# A minibinder against a bacterial phosphotriesterase

The target was a bacterial phosphotriesterase, with this sequence: MNDFKFWGWDKKPRTMLRFIKPGDIFCVKLNDKKYIFGRIISKIFFGRVAEIFNYVSSTPEIEVEYIDSSKRMFAPIVLDSYTLFDRKFEKEADWRIIGHQNDYIPTDVDDVYFTFGEGAYCKKVDIWDNKTLISESEAKKLPKLAPQCDFDVKQLLKEYIKLE

The starting binder was: MKEYTEVKGKVLVRGYLLEVILKSIDKNKIRYTISLIKGDSISDKLEDKIKDIIFKIILKSKEPLEIILNEILKELEKL

The two are predicted to dock like this:
């Protein structure tokens, strides 16, 4: 049931926000010798929930065996898909959709939530964009819905890989 | 890491209460985050408009971070 289609790094340096979908496989160029990979898990408001695999390559290519939710580098995050994939103004896009998994069904996602809002409007959102009211004390135990840009992700990556 | 300055403000956009946060890293790099304070969700079309406005203002401006934020809030309020 894992049916992948890869078009690689060079074919689609930009993907418009509305065409980014669950099961899309992306690649991030960290430098001339290091690439990492992830999968779009779902769309929620203001961003895409994504996972990054615990795999570093010298090329913008990944074998299917490494596309595995049990091998996440860290817990799923929300990406600012506009600034990462859809931007027209960057000369060279470091974040690219390089493939797609057909009939993708997310796994290892039942405990993934992000929080937003304040006071009486404080809520959590799951990967399916379902919102539930929660107290602020409950929200402190969950990650905030803060879509991550290139800088934010690269700061997080410093805890897991050496960047130069 | 280098220290950074952060400014934030709230704005009502088509009935949604949003918070815009700007962070300046190394004086020449400005990042933003948008949070929904009151409301359930926004459409992709509105999200794209909001982000396009913010990005264009950040790209063009040489002003202090607070001035950039105020310009962003003013333009978003017009939507």
């Amino acid at each position: 049931m894992n049916d992948f289609k890869f078009w690689g790094w060079d074919k689609k340096p930009r993907t418009m926000l509305r065409f980014i979908k669950p099961g899309d496989i992306f690649c991030v160029k960290l430098n001339d010798k290091k690439y990492i990979f992830g999968r779009i898990i779902s769309k929620i408001f203001f961003g895409r929930v994504a996972e990054i695999f615990n795999y570093v390559s010298s090329t913008p290519e990944i074998e299917v065996e490494y596309i595995d939710s049990s091998k996440r580098m860290f817990a799923p995050i929300v990406l600012d898909s506009y600034t990462l994939f859809d931007r027209k103004f960057e000369k060279e896009a470091d974040w690219r959709i390089i493939g797609h998994q057909n009939d993708y069904i997310p796994t290892d996602v039942d405990d993934v939530y992000f929080t937003f809002g304040e006071g009486a409007y404080c809520k959590k959102v799951d990967i399916w964009d379902n919102k539930t009211l929660i107290s602020e004390s409950e929200a402190k135990k969950l990650p905030k819905l803060a879509p991550q840009c290139d800088f934010d992700v690269k700061q997080l990556l410093k805890e897991y890989i050496k960047l130069e | 890491m280098k220290e950074y300055t952060e400014v934030k403000g709230k704005v009502l956009v088509r009935g949604y209460l949003l918070e815009v946060i700007l962070k300046s890293i190394d004086k020449n790099k400005i990042r933003y985050t948008i949070s929904l304070i009151k409301g359930d969700s926004i459409s992709d079309k509105l999200e794209d408009k909001i982000k396009d406005i913010i990005f264009k203002i950040i790209l063009k401006s040489k002003e202090p971070l607070e001035i950039i934020l105020n310009e962003i809030l003013k333009e978003l309020e017009k939507l």

All structures and binding outcomes described here were estimated by computation, and none was measured.

## Trial 1

The predicted effect on binding of R to N at position 31, L to R at 36 and I to L at 42 was strongly negative. Binder L36, on the third strand, had lain against target F45 and F116, probably a poor setting for a charge. The variant could not be placed reliably, so its contacts were unknown.

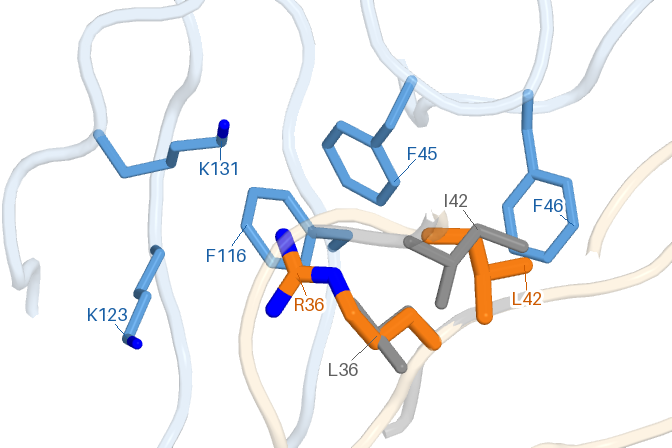
L to R at 36 and I to L at 42, overlaid on the earlier pose, with old side chains gray, new ones orange and target F45, F46 and F116 blue. These views use one predicted model apiece and draw its polar contacts as dashes; only those that persist from model to model count as bonds in the text.

## Trial 2

L to F at position 36, I to T at 37 and D to Q at 52 yielded a binder predicted to grip far less firmly than the starting design. No dependable binding arrangement emerged. Phenylalanine may have crowded target F45 and F116, and glutamine may have disturbed the hydrogen bond from binder D52 to target Y82.

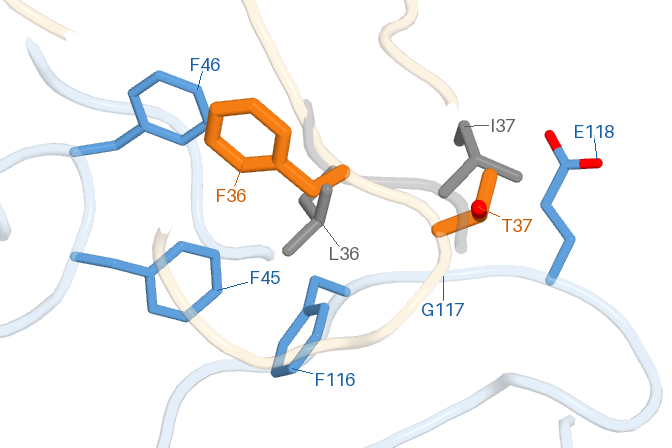
L to F at 36 and I to T at 37, overlaid on the earlier pose beside target F45, F116 and E118.

## Trial 3

Carrying R to Q at position 31, L to G at 36 and E to D at 47, the binder was predicted to bind far worse than the starting design. Its placement was uncertain, but glutamine lacked the charge that had paired binder R31 with target D152, and glycine offered no side chain to target F45 and F116.

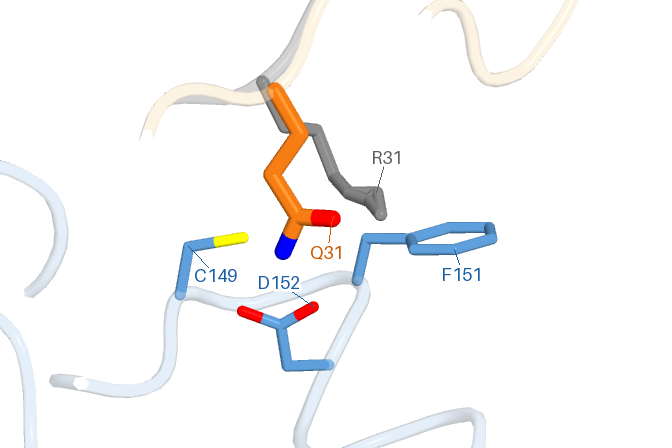
R to Q at 31, overlaid on the earlier pose beside target C149, F151 and D152.

## Trial 4

The computed effect of R to L at position 31 and K to P at 51 was negative, and the new contacts were unresolved. Both replacements removed charges that had formed salt bridges, to target D152 and D80 respectively. Proline may also have distorted the binder's first helix.

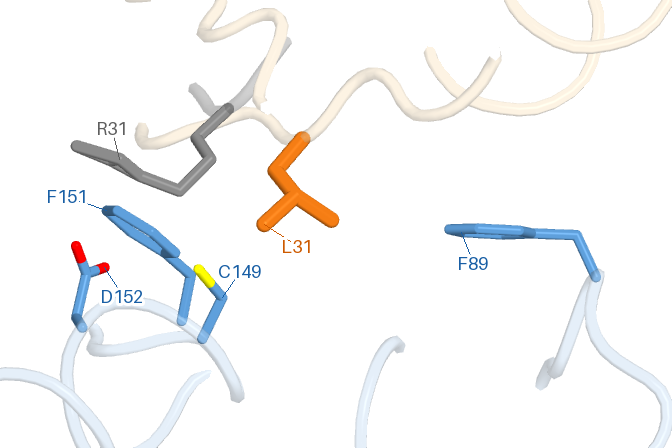
R to L at 31, near target F89, C149, F151 and D152.

## Trial 5

S to D at position 41 and E to D at 47 yielded a binder expected to grip more firmly than the starting design, and both were kept. Binder S41, in a loop, had only grazed target K131. Aspartate formed a salt bridge with it, a plausible benefit despite the like charge of target D129 nearby. Binder D47 still rested on target F46, and binder T33 gained a hydrogen bond to target D152.

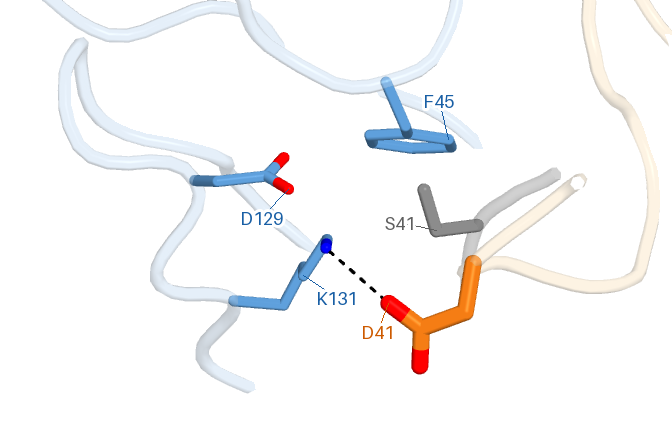
S to D at 41, near target F45, D129 and K131.

## Trial 6

With E to Q at positions 3 and 19 and K to R at 29, the binder was predicted to bind worse than the best design so far. Binder E3 and K29 had brushed target K158 and E90, respectively, and none of the new residues made a lasting contact. These faint changes did not readily explain the result.

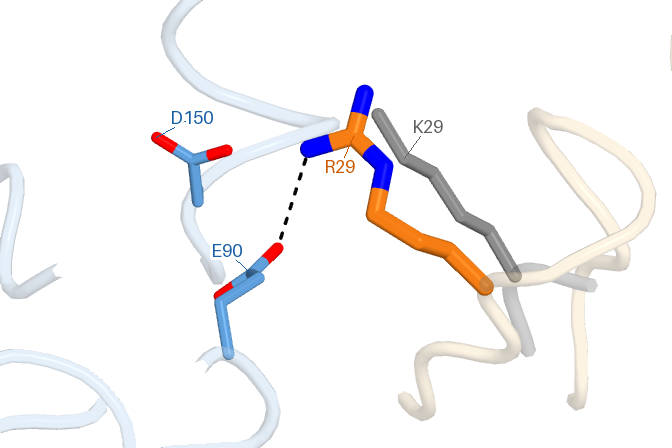
K to R at 29, near target E90 and D150.

## Trial 7

The modelled effect of D to F at position 48, K to F at 51 and F to S at 55 was strongly negative. Both new rings on the first helix reached target Y82, but position 51 lost its hydrogen bond to the backbone of target F46. Binder F55 had nestled against target Y82, R87, K88 and F89, whereas serine hardly reached the surface. The added rings apparently could not compensate.

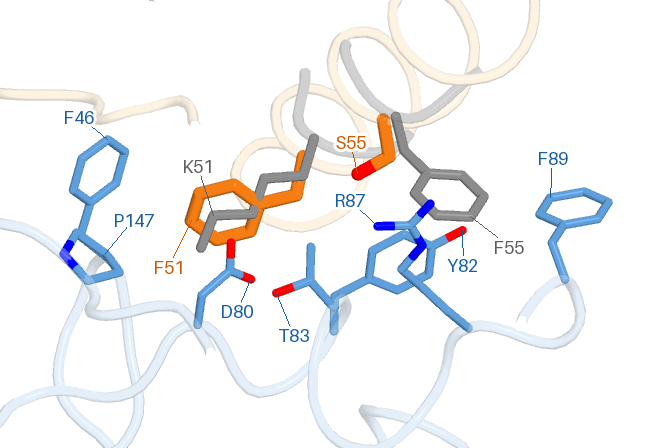
K to F at 51 and F to S at 55, near target F46, Y82, F89 and P147.

## Trial 8

I to K at position 37 and K to N at 51 gave a binder predicted to hold far less firmly than the best design so far, with no trustworthy placement. Binder I37 had paired its backbone with target E118. Lysine may have supported that strand less well, while asparagine may have been too short to reproduce the contacts of binder K51.

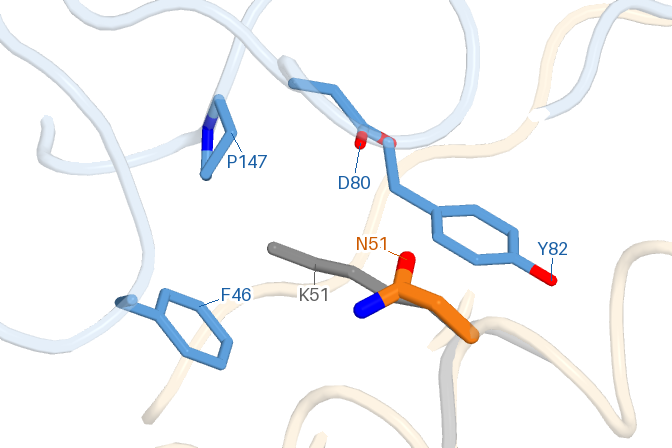
K to N at 51, overlaid on the earlier pose beside target F46, D80, Y82 and P147.

## Trial 9

Carrying I to K at position 25, I to L at 34 and I to V at 37, the binder was predicted to bind better than the best design so far, and all three were retained. These strand residues kept their respective target partners, F151, F46 and E118. The gain may have come indirectly, as binder R31 now touched target F151 and the backbone of binder M1 hydrogen-bonded to target Q155.

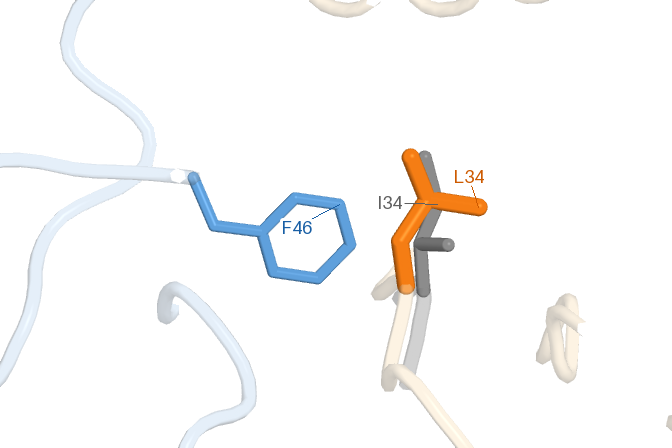
I to L at 34, beside target F46.

## Trial 10

The predicted effect of D to E at position 44 and F to Q at 55 was strongly negative. Binder E44 preserved the salt bridge to target K43, but Q55 touched only target Y82, giving up R87, K88 and F89. Loss of the broad aromatic face seemed the likelier cause.

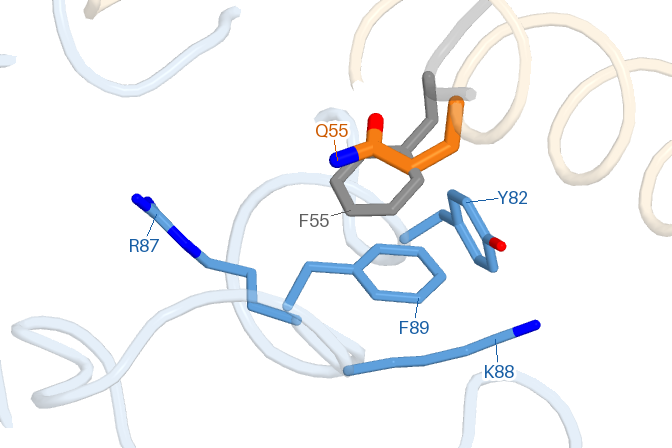
F to Q at 55, near target Y82, R87, K88 and F89.

## Trial 11

V to I at position 37, F to Q at 55 and I to V at 72 yielded a binder expected to grip less firmly than the best design so far. Binder Q55 reached target Y82 and F89 but again missed R87 and K88. Position 37 lost its backbone hydrogen bond to target E118, which may also have mattered. Position 72, on the second helix, had no stable target contact either way.

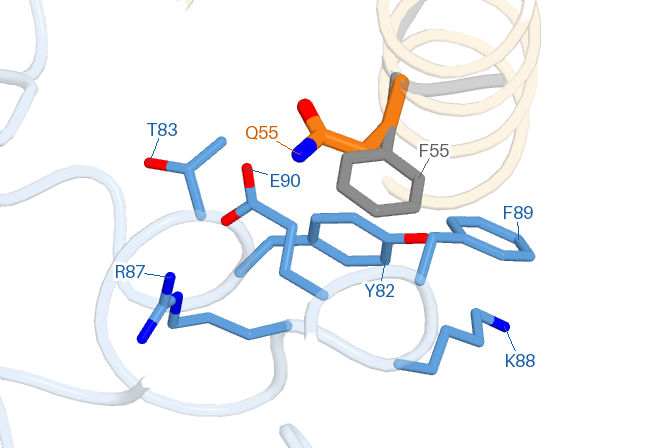
F to Q at 55, with target Y82, T83, R87, K88, F89 and E90.

## Trial 12

Carrying E to D at position 3, Y to F at 32 and K to H at 51, the binder was computed to bind better than the best design so far, and all three were carried forward. Binder D3 kept the salt bridge to target K158 and added a backbone hydrogen bond to Q155. Without a hydroxyl, binder F32 lost the hydrogen bond to target D80, but it gained contact with F89. Binder H51 now bonded to target D80 instead of the backbone of target F46, perhaps making up for that loss.

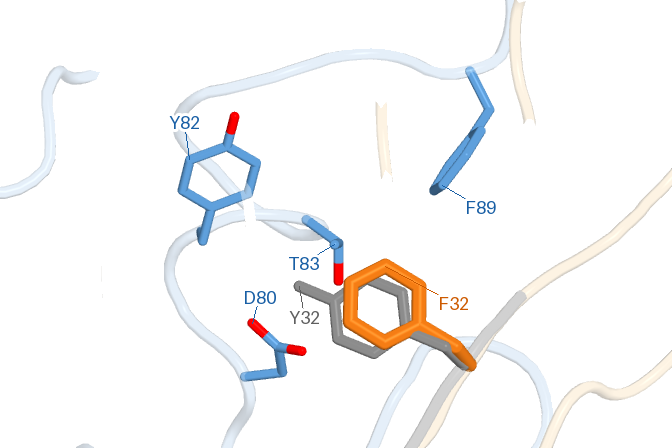
Y to F at 32, near target D80, Y82, T83 and F89.

## Trial 13

The modelled effect of R to I at position 31, K to Y at 38 and D to T at 40 was strongly negative. No reliable complex was obtained. The loss of two charges may have contributed, since binder R31 had formed a salt bridge with target E90, and binder D40 with target K123.

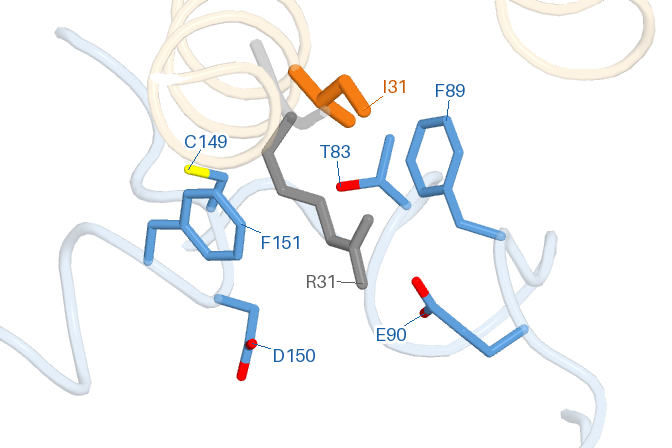
R to I at 31, overlaid on the earlier pose beside target F89, E90, C149 and F151.

## Trial 14

D to A at position 3, R to K at 31 and L to I at 59 produced a binder predicted to grip far less firmly than the best design so far. Alanine forfeited the salt bridge to target K158. Lysine still met target E90 and F151 but lost F89 and C149, suggesting that arginine supplied shape as well as charge. Binder I59 stayed against target F89.

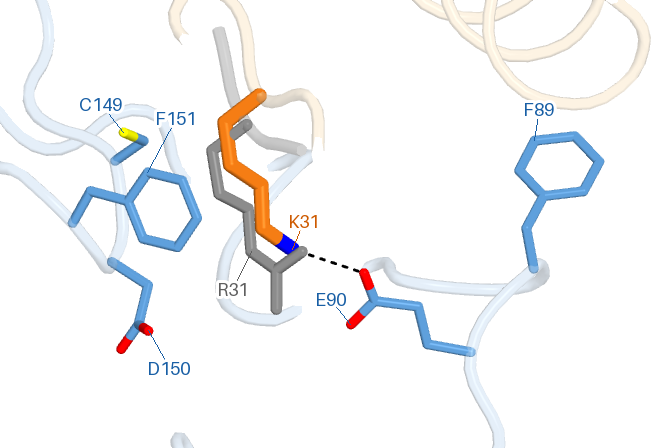
R to K at 31, near target F89, E90, C149 and F151.

## Trial 15

With L to I at position 36 and H to M at 51, the binder was expected to bind far worse than the best design so far. Isoleucine kept leucine's contacts and added target F46, so its contacts did not explain the decline. Methionine lay against target F46 and Y82 but lost the hydrogen bond to D80, a possible cause.

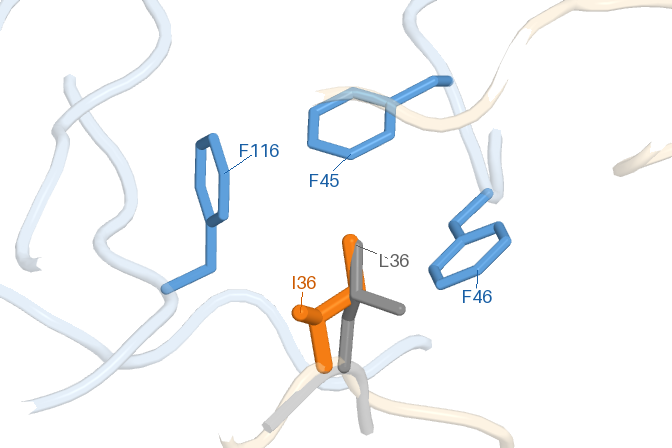
L to I at 36, near target F45, F46 and F116.

## What the target wanted from a binder

The best design overall came from trial 12, combined the replacements of trials 5, 9 and 12, and was predicted to bind far better than the start: MKDYTEVKGKVLVRGYLLEVILKSKDKNKIRFTLSLVKGDDISDKLDDKIHDIIFKIILKSKEPLEIILNEILKELEKL

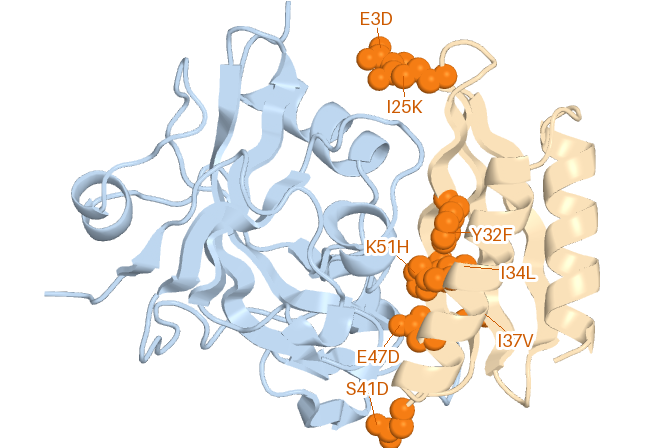
The final complex, with the target pale blue, the binder pale orange and side chains that differ from the start as orange spheres.

Because replacements always came in groups, preferences at single positions remained inferences. On the binder's third strand, the predictions favored L34 and L36 against the target's aromatic F45, F46 and F116, with the backbones of binder L36 and V37 paired to target G117 and E118. They also favored aromatic rings at binder positions 32 and 55, both against target F89, and arginine at 31, reaching target F89, E90, C149 and F151.

Around these, the predictions favored histidine at binder position 51, hydrogen-bonded to target D80, and aspartates at 3, 40, 41 and 44, facing target K158, K123, K131 and K43. They disfavored every variant that replaced binder R31 or L36, exchanged F55 for a polar residue, or put proline, phenylalanine, asparagine or methionine at position 51.